Designing a minibinder against S-adenosylmethionine decarboxylase

The target is the S-adenosylmethionine decarboxylase proenzyme from Pseudomonadota, the precursor of an enzyme of polyamine synthesis. Its site combines a strand near the C-terminus, a neighbouring helix, and a helix and loop at the N-terminus.

The target sequence is: MNALARLGMVSESPSENQTTTVSVEPAKDYFVERDGIKYAGMHLLIDLWGASNLDSPELIDKTLCAGAIEAGATILHHHFHHFTPNGGVSGVVVLAESHISIHTWPERNFAALDVFMCGVCDPYKVIPFLREAFKPTHVQVNEQKRGLIA

The starting binder, 65 residues long, is: QYTYKEKVLTKDEAKEVALEVFGFDMDKIDLEGMTINLNPIDEDGNTYVLSLDGDNDSYRIIKRR

Every verdict on binding, like every structure, is computed rather than measured. In the starting model, binder residues 33 to 39 pair backbone to backbone with the target strand at Val139, Val141 and Glu143. The binder's helix meets target Ala3, Leu4, Arg6 and Leu7, while its sheet touches target Met9. Each mutant carries substitutions in the binder and is compared with the reference, the best design so far.

Would you expect Phe22Tyr, Gly33Ser, Met34Glu and Leu38Phe to destabilise the complex? Yes, it is likely destabilised severely. In the reference, binder Met34 lies against target Arg131, Val139 and Val141. A carboxylate would plausibly be costly beside those valines, but the mutant cannot be placed reliably, and any of its substitutions could contribute.

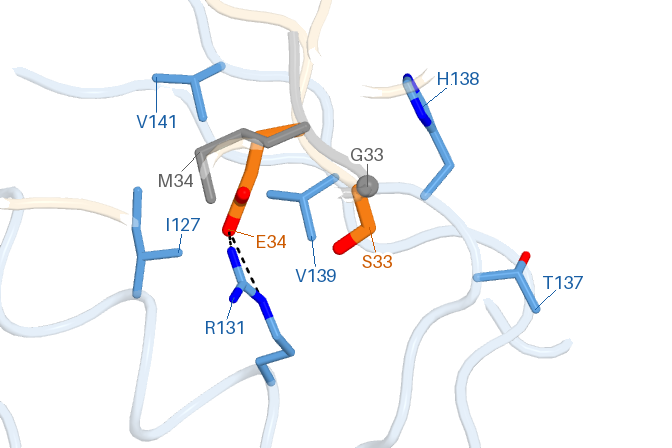
Met34Glu and Gly33Ser near target Arg131, His138, Val139 and Val141, with old side chains gray, new ones orange and target residues blue. These views use one predicted model apiece and draw its polar contacts as dashes; only those that persist from model to model count as bonds in the text.

What do Gly23Ala, Thr35Ser, Asp44Ser and Ile62Thr do to binding? They leave predicted binding about unchanged, and the reference stays. Binder Ser35 keeps the strand pairing and the hydrogen bond to target His138, suggesting that threonine's methyl group is dispensable. Binder Ala23 gains contact with target Arg34, while Ser44 lacks the aspartate's bond to target Ser15.

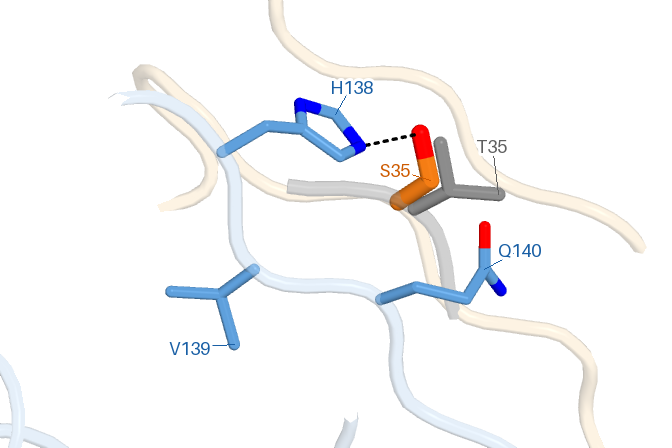
Thr35Ser beside target His138, Val139 and Gln140.

Does the mutant with Phe22Leu and Met34Phe lose affinity? Yes, much of the predicted affinity is lost. Binder Phe34 reaches target Ile127 but leaves Val141, and binder Asn39 no longer pairs its backbone with target Glu143. The backbone bond from binder position 22 moves from target Lys145 to Arg34. A rigid ring may fit less well than flexible methionine, though neither substitution is tested alone.

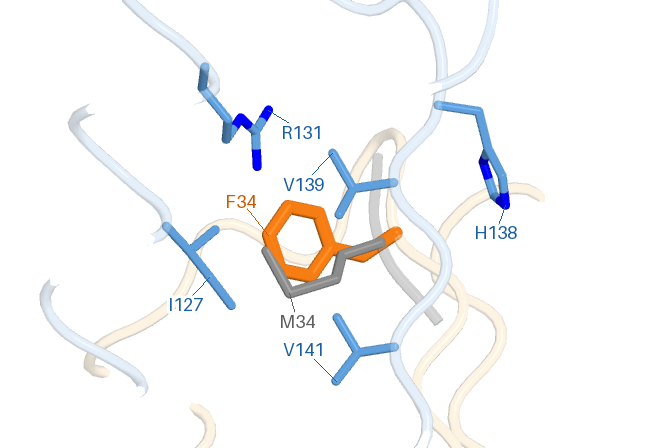
Met34Phe among target Ile127, Arg131, Val139 and Val141.

Is the mutant with Glu20Ser, Ile36Val, Asn37Asp and Ile41Met a gain, a loss or neutral for binding? It is a predicted loss. Binder Glu20 bonds to the backbone of target Ala3 and forms a salt bridge with Arg6, and serine seems too short for either. The strand pairing survives, but the binder shifts, and its Lys5 and Lys7 let go of the target's N-terminal segment.

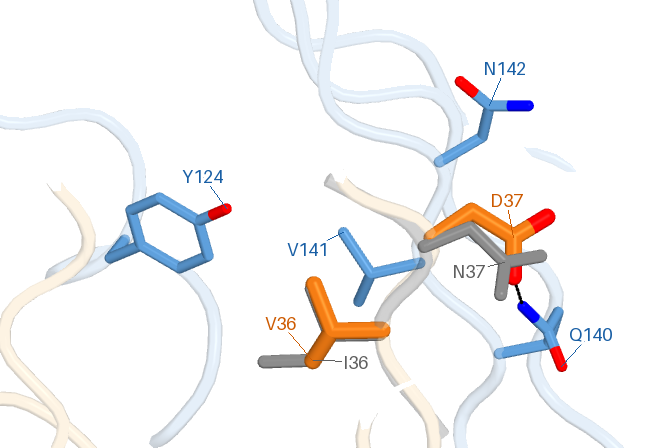
Asn37Asp and Ile36Val near target Tyr124, Gln140, Val141 and Asn142.

Is the interaction likely to be reinforced by Lys7Phe, Glu20Tyr, Asn37Pro and Leu38Arg? No, it is likely undermined badly. No dependable bound structure emerges, so the cause is uncertain. Proline is a natural suspect: binder Asn37 pairs with target Val141 and Glu143, and proline lacks the amide hydrogen that such pairing uses.

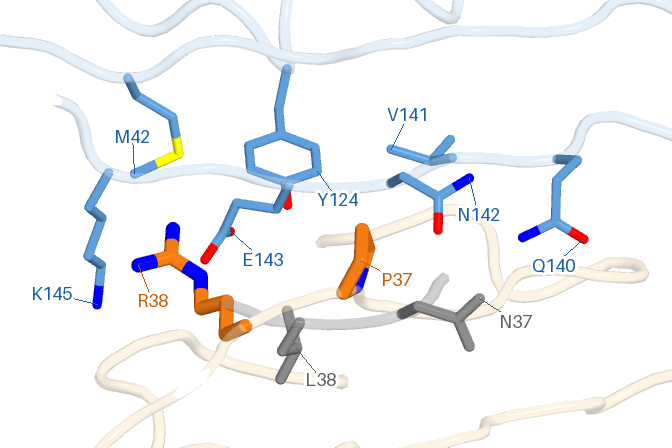
Asn37Pro and Leu38Arg laid onto the reference pose, near target Val141, Asn142 and Glu143.

Suppose Lys7Ile, Met34Leu, Thr35Ser and Asn39Thr were present. Would this be a poorer binder? Yes, a poorer one is predicted. Binder Leu34 retains target Val139 but loses Arg131 and Val141. Binder Thr39 touches target Gln144 without the asparagine's hydrogen bonds to Glu143 and Lys145. Both ends of the paired strand appear to loosen, and the starting design remains the reference.

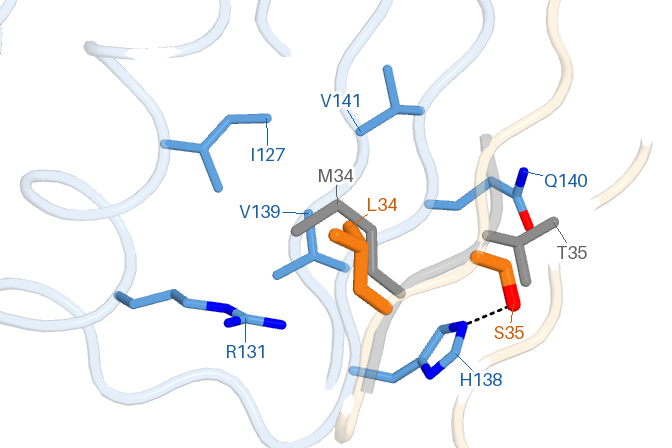
Thr35Ser and Met34Leu near target Arg131, His138, Val139 and Val141.

Would you expect Glu32Thr and Lys63Ile to destabilise the complex? No, it is likely stabilised, and this mutant becomes the reference. Binder Thr32 keeps the backbone bond to target Arg131. Binder Ile63 rests on target Met9 as the lysine did, now joined by binder Lys7. An uncharged, nonpolar side chain may suit methionine better, although the similar contacts leave the credit unsettled.

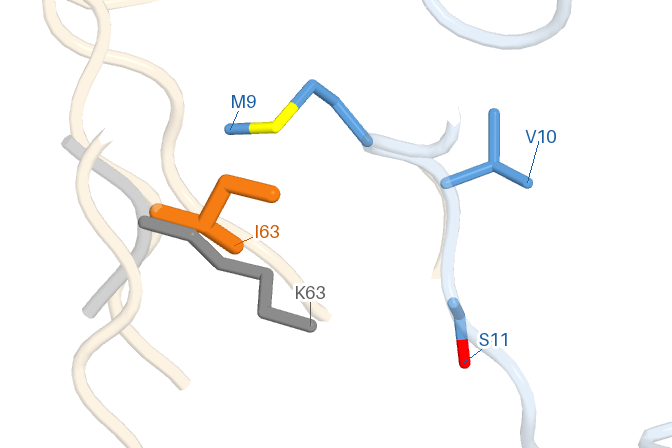
Lys63Ile beside target Met9, Val10 and Ser11.

What do Lys5Leu, Glu20Ala, Met34Leu and Asn46Glu do to binding? They greatly impair it in the prediction, which yields no trustworthy arrangement of the complex. Alanine cannot reproduce the polar bonds from binder Glu20 to target Ala3 and Arg6, and leucine at binder position 34 has already shown reduced packing. Either might contribute.

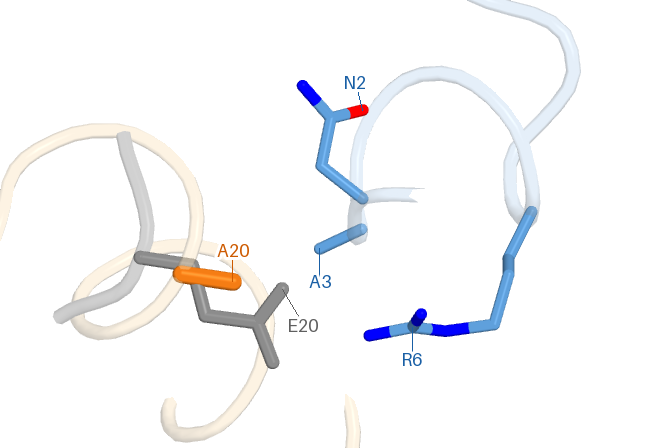
Glu20Ala laid onto the reference pose, beside target Asn2, Ala3 and Arg6.

Does the mutant with Glu20Asp, Phe22Leu, Asp30Phe and Gly33Asn lose affinity? Yes, computed affinity falls sharply. The shorter binder Asp20 still bonds to target Ala3 but loses the salt bridge to Arg6, and binder Asn39 parts from target Lys145. Binder positions 30 and 33 keep their backbone bonds. Phe22Leu now features in a second large loss, which makes it suspect without isolating it.

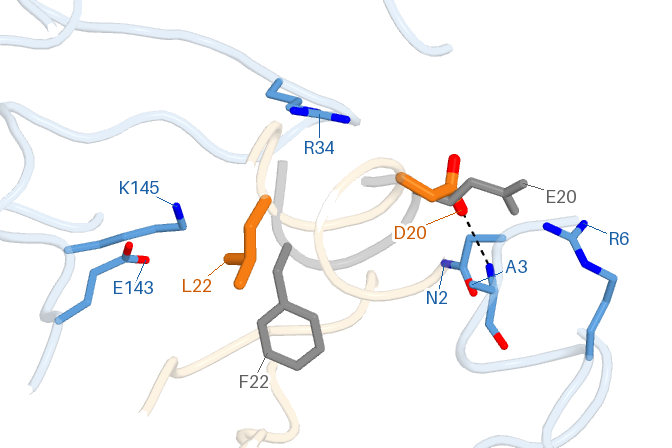
Glu20Asp and Phe22Leu with target Ala3, Arg6, Arg34 and Lys145.

Would you label Lys5Leu with Thr35Tyr a gain, a loss or neutral? It is a large predicted loss. Binder Tyr35 preserves the strand pairing but gives up the hydrogen bond to target His138, perhaps because its hydroxyl sits much farther from the backbone. Binder Leu5 also fails to keep the lysine's contact with target Met9.

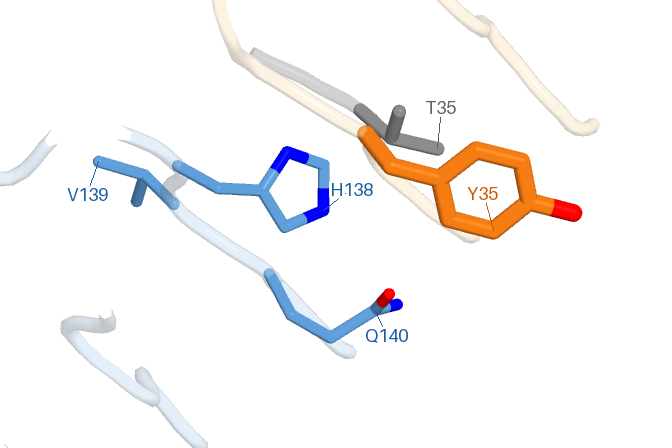
Thr35Tyr beside target His138, Val139 and Gln140.

Is the interaction likely to be reinforced by Met34Ile and Thr35Gln? No, it is likely undermined. Binder Ile34 no longer reaches target Val141, and binder Gln35 directs its side-chain hydrogen bond to target Gln140 instead of His138. Methionine's reach and a short hydroxyl-bearing neighbour seem the better match.

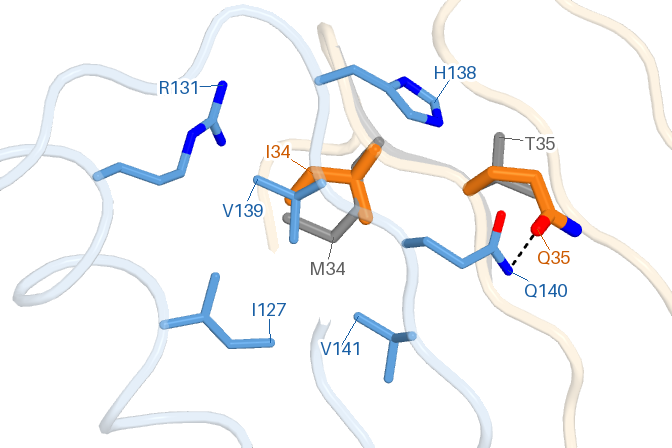
Thr35Gln and Met34Ile near target His138, Val139, Gln140 and Val141.

Suppose Glu16Leu and Tyr48Leu were present. Would the design bind more poorly? Yes, it is expected to. Binder Leu16 cannot form the glutamate's salt bridge with target Arg6. Binder Leu48 still touches target Leu4, though it offers less surface than an aromatic ring. Farther away, binder Asn39 loses target Lys145, so the cause need not be local.

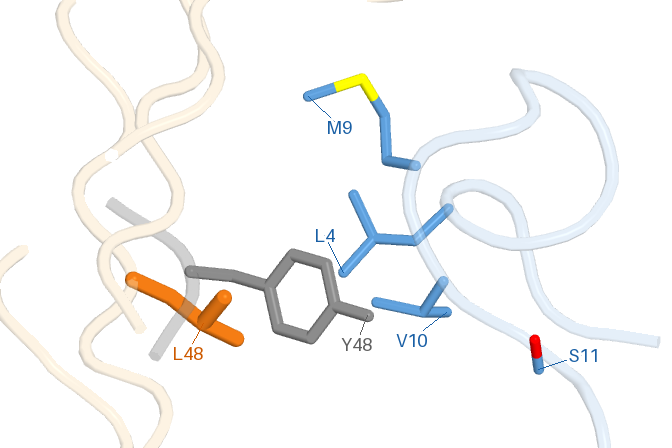
Tyr48Leu near target Leu4, Met9 and Val10.

Would you expect Ile29Val and Asn39Thr to destabilise the complex? No, it is likely stabilised, and both substitutions enter the reference. Binder Val29 settles against target Tyr124, which isoleucine only grazed, and binder Met34 gains target Ile127. Binder Thr39 keeps the backbone pairing while its hydroxyl bonds to target Glu143 and Lys145. Asn39Thr also belongs to the earlier losing mutant with Met34Leu, where these bonds are absent, so its value may depend on its companions.

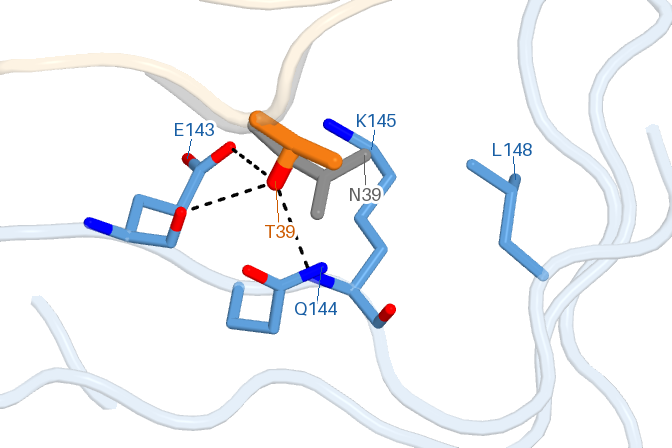
Asn39Thr beside target Glu143, Gln144 and Lys145.

What do Leu19Met, Gly33His, Ile36Leu and Glu43Lys do to binding? They enhance modelled binding, and all are carried into the reference. Binder Leu36 touches target Tyr124 as well as Val141, so leucine's shape may better span the target's helix and strand. Binder His33 keeps glycine's backbone bonds, while Met19 and Lys43 have little or no contact. Leu36 is the most visible explanation, though not a proven one.

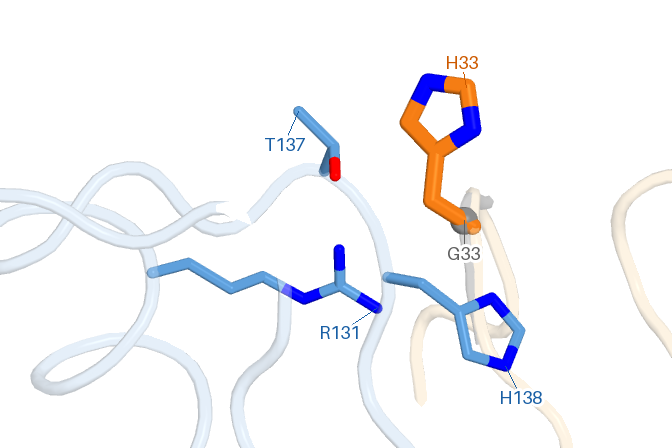
Gly33His near target Arg131, Thr137 and His138.

Does the mutant with Val21Leu and Thr39Glu lose affinity? Yes, predicted affinity drops. Binder Glu39 keeps contact with target Lys145 but loses threonine's hydrogen bonds to Glu143, plausibly because the like charges repel. Binder Leu21, despite its greater size, only brushes target Leu4, against which valine sits.

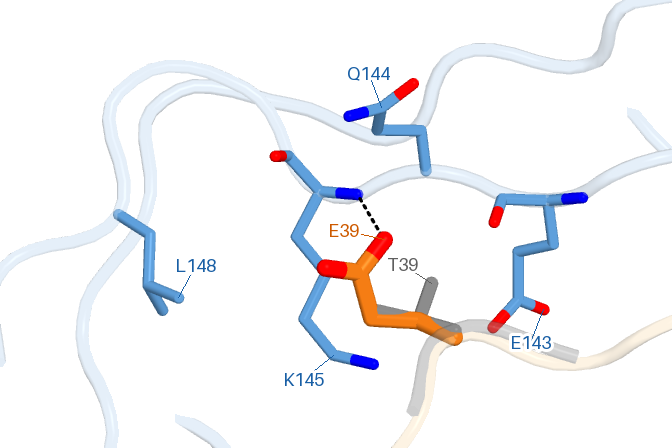
Thr39Glu beside target Glu143, Gln144 and Lys145.

Is Met34Trp with Leu36Tyr a gain, a loss or neutral? It is a heavy predicted loss, with no reliable placement of the binder. In the reference, these binder positions together cover target Tyr124, Ile127, Val139 and Val141. Bulky rings there may crowd the space and hold the strands apart.

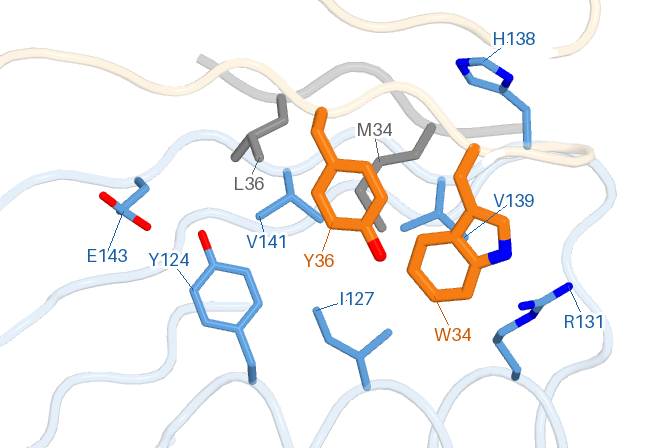
Met34Trp and Leu36Tyr laid onto the reference pose, near target Tyr124, Ile127, Val139 and Val141.

Is the interaction likely to be reinforced by Lys7Ala, Glu20Asn, Thr32Asn and Leu36Phe? No, it is likely much weakened. Binder positions 7 and 20 lose target Met9 and Ala3, respectively. Binder Phe36 keeps leucine's partners, but the neighbouring Met34 leaves target Ile127. Both crowding and a looser hold on the target's N-terminus are possible causes.

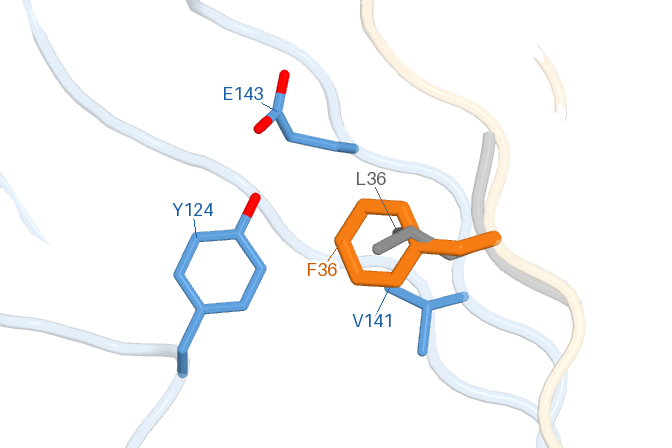
Leu36Phe beside target Tyr124, Val141 and Glu143.

Suppose Glu16Ala and Asn46Arg were present. Would this be a poorer binder? No, it is predicted to be about as good, and the reference stays. Binder Ala16 gives up the salt bridge to target Arg6, while binder position 46 still only skims target Val10. That bridge therefore seems dispensable, hinting that the earlier loss with Glu16Leu and Tyr48Leu has another source.

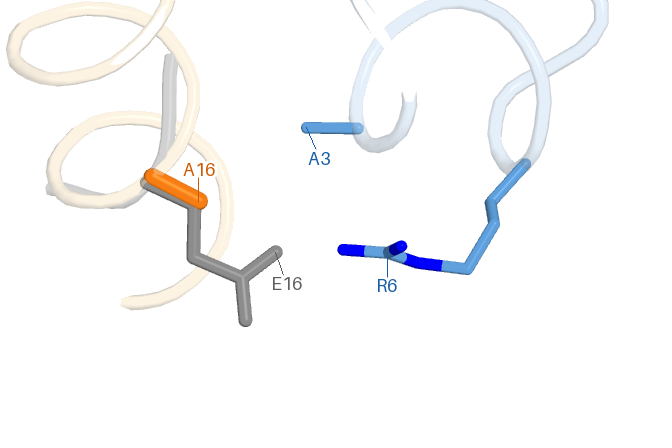
Glu16Ala beside target Ala3 and Arg6.

The best design overall carries Leu19Met, Ile29Val, Glu32Thr, Gly33His, Ile36Leu, Asn39Thr, Glu43Lys and Lys63Ile. It is predicted to bind far better than the start, and its interface is modelled with confidence.

Its sequence is: QYTYKEKVLTKDEAKEVAMEVFGFDMDKVDLTHMTLNLTPIDKDGNTYVLSLDGDNDSYRIIIRR

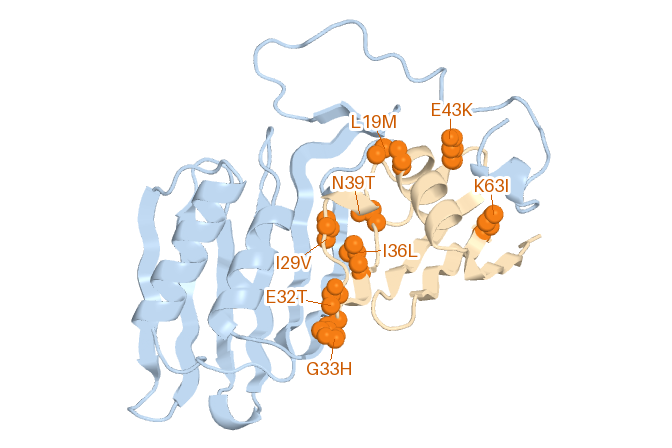
The whole final complex, with the target pale blue, the binder pale orange and the side chains that differ from the start as orange spheres.

The predictions favor a binder whose residues 33 to 39 pair with the target strand from Val139 to Glu143. Along it, they prefer methionine at 34 and leucine at 36 to cover target Tyr124, Ile127, Val139 and Val141, threonine or serine at 35 for target His138, and threonine at 39 for target Glu143 and Lys145. Valine at binder position 29 adds packing nearby. At the target's N-terminus, they favor binder Glu20 against Ala3, binder Val21 and Tyr48 against Leu4, and nonpolar surface such as binder Ile63 against Met9.

They disfavor replacing binder Met34, Glu20 or Phe22, and introducing long side chains at 35, aromatic rings at 36, proline at 37 or glutamate at 39. Because every mutant combines substitutions, each preference is an inference from the predicted outcomes and contacts together.